User: The target is an Imm70 family immunity protein from Actinomycetes: MLESTDGQRLLDLGGHELTHSILSIVTVHLQSLLPQVPLAVQFLRFGTCAASDAQETARQLNLVRDALAQVSPEDAIWDLNDRTVLPPWTGNLSPIVTSCANLYTTSDGRDLLWELVVLLTYASVVETSVRVID

The starting nanobody, numbered sequentially, is: EVQLVESGGGLVQAGGSLRLFCAASGFTFGSSFSAWLRQAPGKRREWVALIDTYGDTKYADSVKDRFTISRDNAKNTVSLQMNSLKPEDTAIYFCARLMESGDLLWGQGTQVTVSS

Modelled complex:
Amino acid sequence: MLESTDGQRLLDLGGHELTHSILSIVTVHLQSLLPQVPLAVQFLRFGTCAASDAQETARQLNLVRDALAQVSPEDAIWDLNDRTVLPPWTGNLSPIVTSCANLYTTSDGRDLLWELVVLLTYASVVETSVRVID
Amino acid sequence: EVQLVESGGGLVQAGGSLRLFCAASGFTFGSSFSAWLRQAPGKRREWVALIDTYGDTKYADSVKDRFTISRDNAKNTVSLQMNSLKPEDTAIYFCARLMESGDLLWGQGTQVTVSS
């Protein structure tokens, strides 16, 4: 679960499997993007972001989101560290999903990547950081 | 060119009310994350009110129960109703709205002056 450190915003991802999957796709299918999005990679990997980095991290996450729109959902990678583990939606992909950009949802069914951008924008506006909580 | 333009500022007596508007041109923001911030003379810019994609609102403690943020998607505007104004509310008020690029776009600001 991600939280703004003022305790006012929570985003339930159900764990870090989804953000790990996003990083797996970028690493394999979108390698040329990696030099442009170091803050987004750090955030997706560790779930932390200082207030001063929050708006730039949000911008970089939207670059990731735009690039993922070019990746077919069938090309999604669940776990780069074990490519034999298939995504939980295998064989049951919703027809609403059009790419890897809208493939991921929060625990309450929201667009995960956009909700991360909004969380970081909130953190930037109110000058708070973001952290993982258990 | 994408622009945000604030309006509705001015001089008002303590206890009075004002309504600020933030009009967008060159881009349709829809239900994007939007905020009002203010900067008083000699102070850092501080947030005042925000509204997210789903319509959930939050307010700084100093304005809670006195100010109301609203979004009108048909008019591509965000507004701030300010009631029970105090001299300490005197500031330049800025609108900020989240673009799809992940950038937060700012307006030029509108002056609000609350006299005793």
């Amino acid at each position: 679960m991600l939280e703004s450190t003022d305790g006012q915003r929570l985003l339930d991802l159900g764990g870090h499997e989804l953000t790990h999957s996003i990083l797996s796709i970028v690493t394999v299918h979108l390698q040329s993007l990696l030099p442009q999005v170091p803050l987004a990679v750090q955030f997706l990997r560790f779930g932390t972001c200082a207030a001063s980095d929050a708006q730039e991290t949000a911008r970089q996450l939207n670059l990731v989101r735009d690039a993922l729109a070019q990746v077919s959902p069938e090309d999604a990678i669940w776990d780069l560290n074990d490519r034999t583990v298939l995504p939980p939606w295998t064989g049951n992909l919703s027809p609403i999903v059009t790419s890897c950009a809208n493939l991921y949802t929060t625990s309450d069914g929201r667009d995960l990547l956009w909700e991360l951008v909004v969380l970081l924008t909130y953190a930037s506006v109110v000058e708070t950081s973001v952290r993982v909580i258990d | 060119e994408v622009q945000l333009v604030e309006s509705g500022g001015g001089l008002v007596q303590a206890g009075g009310s004002l309504r600020l508007f933030c009009a967008a041109s060159g881009f349709t923001f829809g239900s994007s994350f939007s905020a009002w911030l203010r900067q008083a003379p000699g102070k850092r810019r501080e947030w005042v009110a925000l509204i997210d994609t789903y319509g959930d609102t939050k307010y700084a403690d100093s304005v809670k129960d006195r100010f109301t943020i609203s979004r009108d998607n048909a008019k591509n505007t965000v507004s701030l109703q300010m009631n029970s104004l105090k001299p300490e509310d005197t500031a330049i008020y800025f609108c900020a709205r989240l673009m799809e690029s992940g950038d937060l776009l700012w307006g030029q600001g509108t002056q609000v002056t609350v006299s005793s």

Advisor: All structures and outcomes here are computed predictions of the interface, not measurements.

User: The binder's CDR3 takes E100Q and G102N. E100 hydrogen-bonds through its backbone to target N62, and G102 grazes the surface around N62. Do these substitutions improve, impair or maintain predicted binding?

Advisor: They likely impair it. Q100 rests against target W114 without the backbone bond, and N102 only brushes N62. Losing that bond may be the cost, though either substitution could be responsible.

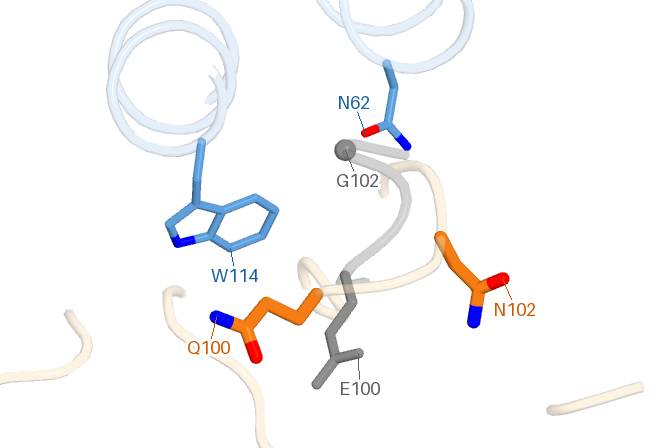
E100Q and G102N near target N62 and W114, with the old binder laid onto the new pose (old side chains gray, new orange, target blue). In every panel, a dashed line is a polar contact in that particular model; a bond that most other predictions lack is treated as absent in the text.

User: Binder Y54, in CDR2, lies against target R110 and E115 and hydrogen-bonds to E115. Does predicted binding go down after Y54G?

Advisor: No, it goes up, and Y54G joins the parent sequence. G54 makes no lasting contact, so the contacts don't explain the gain. Perhaps glycine lets the loop settle more comfortably.

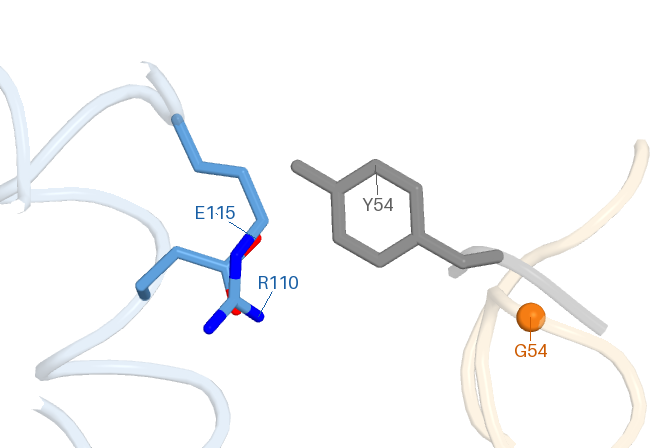
Y54G beside target R110 and E115.

User: Binder S101, in CDR3, only skims target N62 and R65. Is S101N predicted to bind worse than the parent sequence?

Advisor: No, about the same, and it is not kept. N101 skims the same residues, so this side chain probably contributes little.

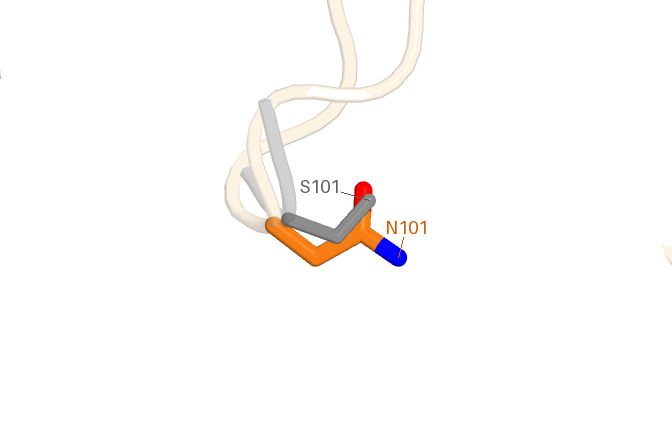
S101N, with no target residue close enough to be drawn.

User: Binder L98, in CDR3, sits against target W114 and V118, while G102 now has a backbone hydrogen bond to N62. What is your estimate for L98F with G102K?

Advisor: They likely impair binding severely, leaving no reliable pose. Both add bulk and may crowd the target helices, but their effects can't be separated.

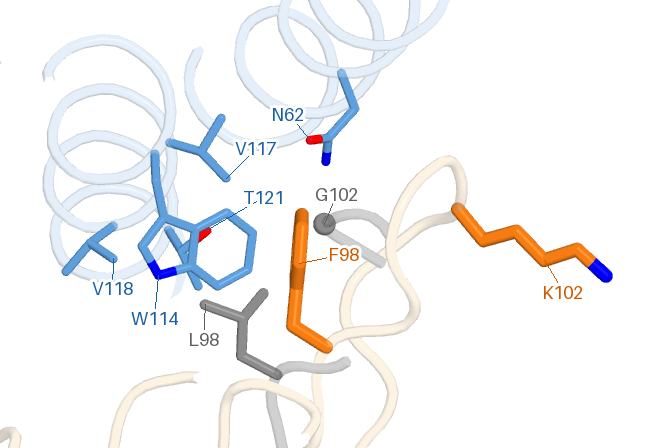
L98F and G102K near target N62, W114, V117, V118 and T121.

User: In the binder's CDR2, L50 contacts target Y122, and D52 forms a salt bridge with target R9. Does predicted binding fall after L50M and D52A?

Advisor: Yes, sharply. M50 still meets Y122 and binder L37 gains target V125, but A52 hardly reaches R9. The lost charge pair is a plausible cause, although methionine may contribute.

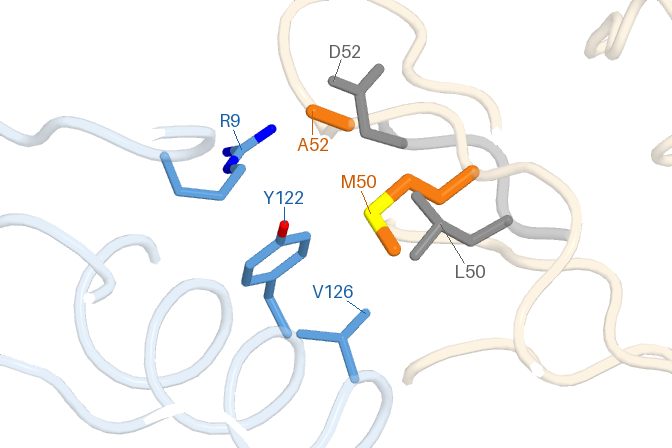
L50M and D52A near target R9, Y122 and V126.

User: From those same contacts with Y122 and R9, would L50F with D52E give a worse predicted binder?

Advisor: Yes, much worse, even though F50 contacts Y122 and E52 keeps the salt bridge. Target V125 trades binder F33 and W47 for L37 and W106, and binder E100 gains a backbone bond to target R65. The larger side chains may shift the whole binder, so preserving charge isn't enough.

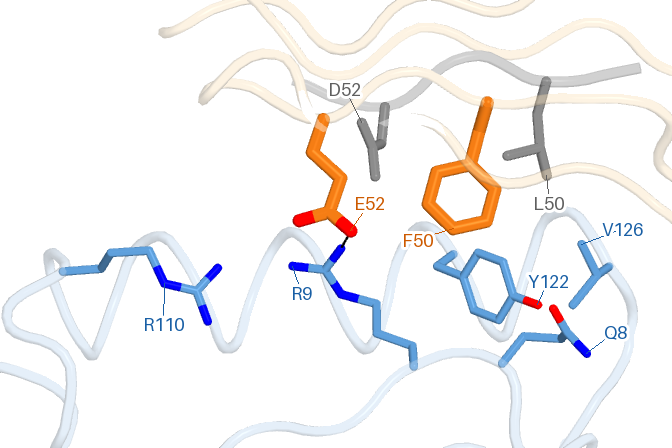
L50F and D52E near target Q8, R9 and Y122.

User: Binder F33, in CDR1, covers target T121, Y122 and V125, and G102 has its backbone bond to N62. Estimate the effect of F33A with G102R.

Advisor: Binding is likely far weaker, and no dependable pose emerges. Alanine could leave a hydrophobic gap, arginine could crowd the area around N62, or both.

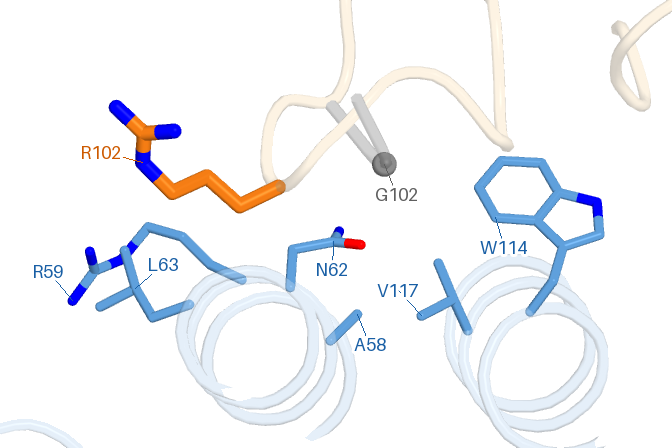
G102R near target A58, R59 and N62, with the variant laid onto the earlier design's pose.

User: Binder L104, in CDR3, leans on target T121. Does L104S lower predicted binding?

Advisor: Yes, greatly. S104 scarcely meets T121, and a new contact between binder L98 and target V117 doesn't compensate. Serine probably lacks the reach and nonpolar surface needed here.

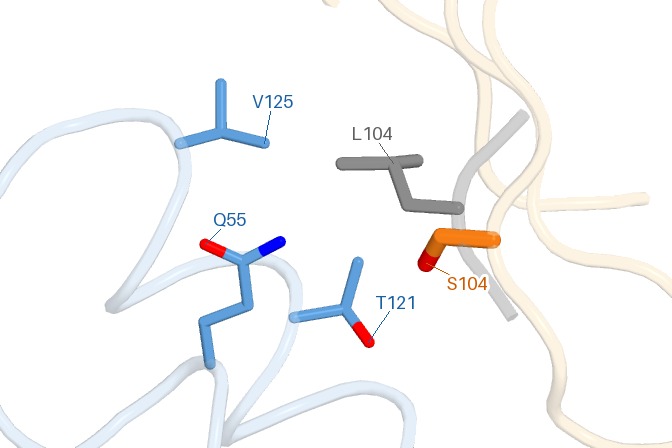
L104S near target Q55, T121 and V125.

User: Binder F33 covers target T121, Y122 and V125, and L104 shares T121. Is the design predicted to be worse with F33H and L104T?

Advisor: Yes, far worse, with no trustworthy pose. Both put polar groups against a largely nonpolar helix face, which may be why, but neither is tested alone.

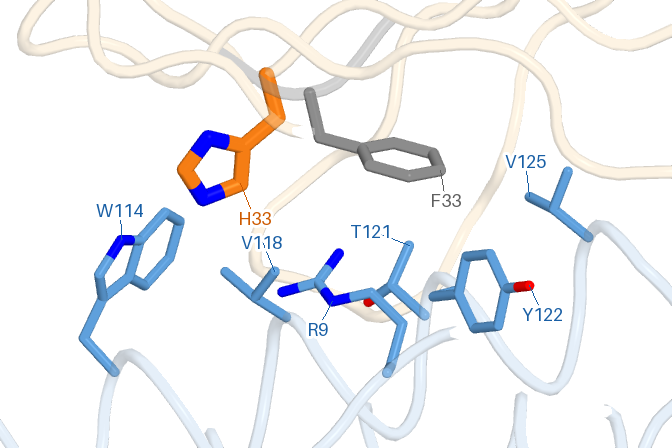
F33H near target V118, T121, Y122 and V125.

User: Binder K58, in CDR2, touches target Q8 and Y122, and G102 bonds through its backbone to N62. How do K58R and G102A affect predicted binding?

Advisor: They likely improve it, and both enter the parent sequence. R58 keeps Q8, A102 nestles against N62, and binder L98 gains target T121. A methyl group may fill a small space at 102, but the credit belongs to the pair.

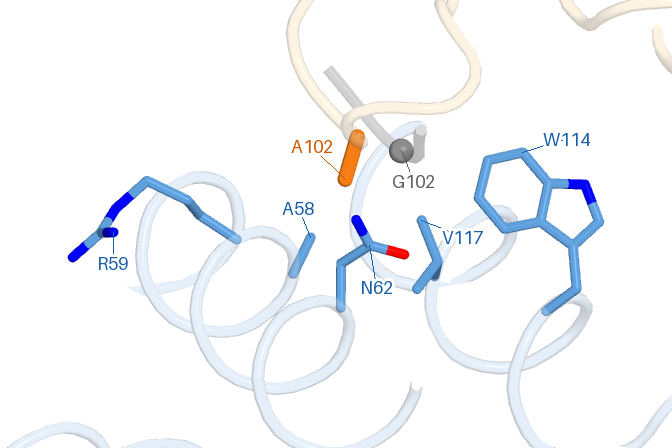
G102A near target A58, R59, N62 and V117.

User: Binder F33 still covers T121, Y122 and V125, and S101 now has a backbone bond to target N62. Does predicted binding drop with F33L and S101G?

Advisor: No, it stays level, and the parent sequence is unchanged. L33 retains only Y122, but binder L50 picks up target V125 and A102 picks up V117, perhaps compensating. G101 keeps the backbone bond, which needs no side chain.

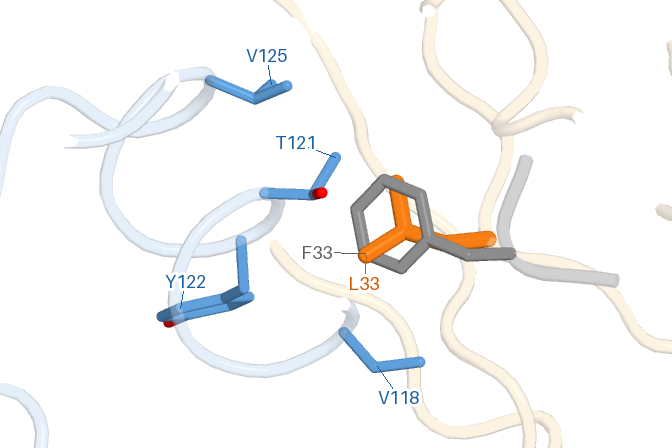
F33L near target T121, Y122 and V125.

User: Binder L104 rests on target T121. Is L104V expected to bind worse than the parent sequence?

Advisor: Yes, much worse. V104 makes only glancing contact with T121. Valine is nonpolar but shorter, which suggests that reach matters as well as hydrophobicity.

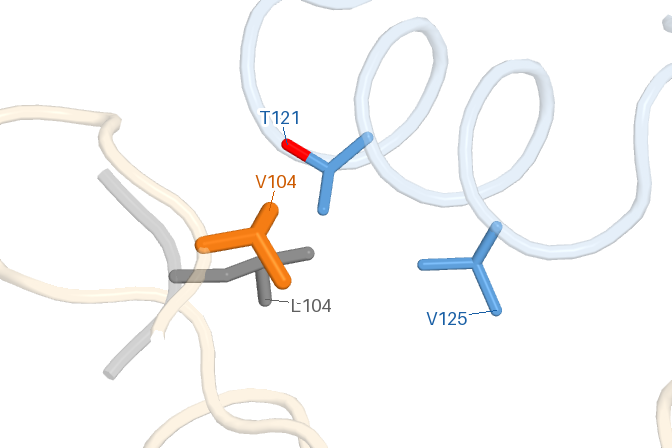
L104V near target T121 and V125.

User: Binder L98 now contacts target W114, V117, V118 and T121, while E100 just brushes N62 and W114. What do you expect from L98N with E100N?

Advisor: They likely impair binding heavily, and the pose becomes uncertain. A polar amide would suit that hydrophobic patch poorly, so I suspect L98N, without being able to clear E100N.

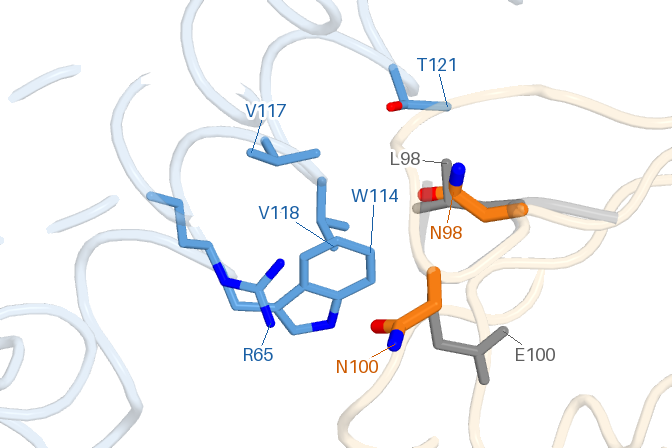
L98N and E100N near target W114, V117, V118 and T121.

User: Does predicted binding decline when L104H replaces the binder leucine lying on target T121?

Advisor: Yes, steeply, with no convincing pose. Histidine is large enough to reach, but flat and polar. Taken with serine and valine, this suggests the site needs both leucine's shape and its greasy surface.

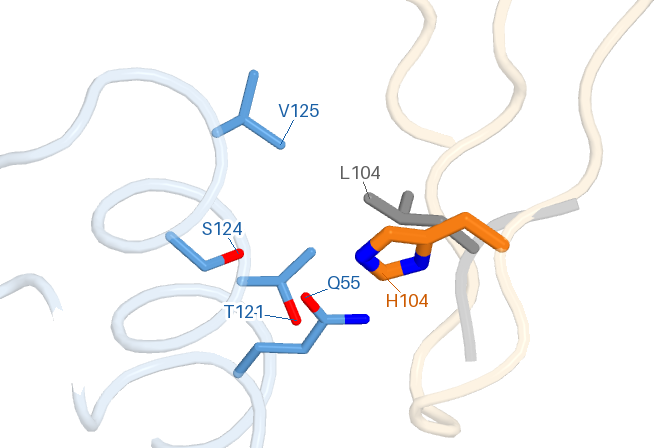
L104H near target T121, S124 and V125.

User: Binder L50 sits on target Y122, and A102 on N62. Do L50Y and A102K make a worse predicted binder?

Advisor: Yes, a far worse one, despite added contacts. Y50 reaches R9 as well as Y122, and K102 makes a backbone bond to N62 while S101 loses its own. Binder S32 and D103 hydrogen-bond to target W114 and N62 respectively, and F33 gains V118. The contacts don't explain the loss; either bulky replacement may strain the fit.

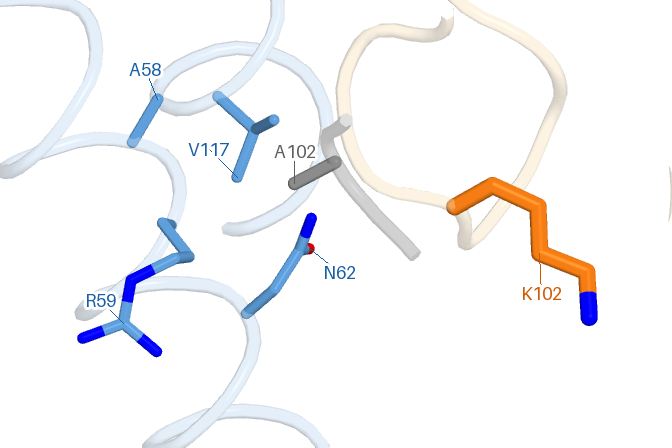
A102K near target A58, R59, N62 and V117.

User: Binder F33 lies across target T121, Y122 and V125. Does F33I improve, impair or maintain predicted binding?

Advisor: It likely maintains it, and is not adopted. I33 contacts V118, T121 and Y122, while binder L50 takes over V125. A sizeable hydrophobic side chain seems sufficient without an aromatic ring.

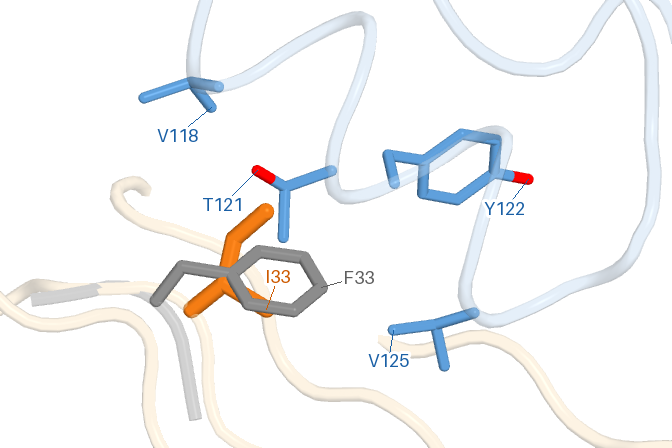
F33I near target V118, T121, Y122 and V125.

User: Which design is best overall, and what does this target want?

Advisor: The best carries Y54G, K58R and G102A, and is predicted to bind far better than the start, with a confidently modelled interface: EVQLVESGGGLVQAGGSLRLFCAASGFTFGSSFSAWLRQAPGKRREWVALIDTGGDTRYADSVKDRFTISRDNAKNTVSLQMNSLKPEDTAIYFCARLMESADLLWGQGTQVTVSS

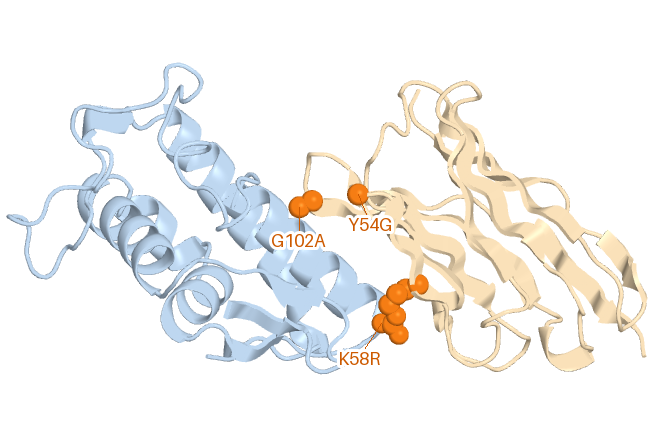
The final complex, with the target pale blue, the binder pale orange and side chains that differ from the start as orange spheres.

The predictions favor hydrophobic cover along the target helix from W114 to V126. That means leucine at binder 104 on T121, L98 against W114, V117, V118 and T121, and phenylalanine, isoleucine or leucine at 33. Binder L50 meets Y122, and framework W47 covers V125 and V126.

Around this core, binder D52 and framework R44 form salt bridges with target R9 and E127, and binder R58 touches Q8. The predictions favor glycine over tyrosine at 54 and a small residue at 102 beside target N62, while 101 tolerates serine, asparagine or glycine.

The clearest thing to avoid is a shorter or polar residue at 104. Replacing L50, D52 or L98, putting alanine or histidine at 33, and going beyond alanine's size at 102 also look unfavorable, though that evidence comes only from paired substitutions.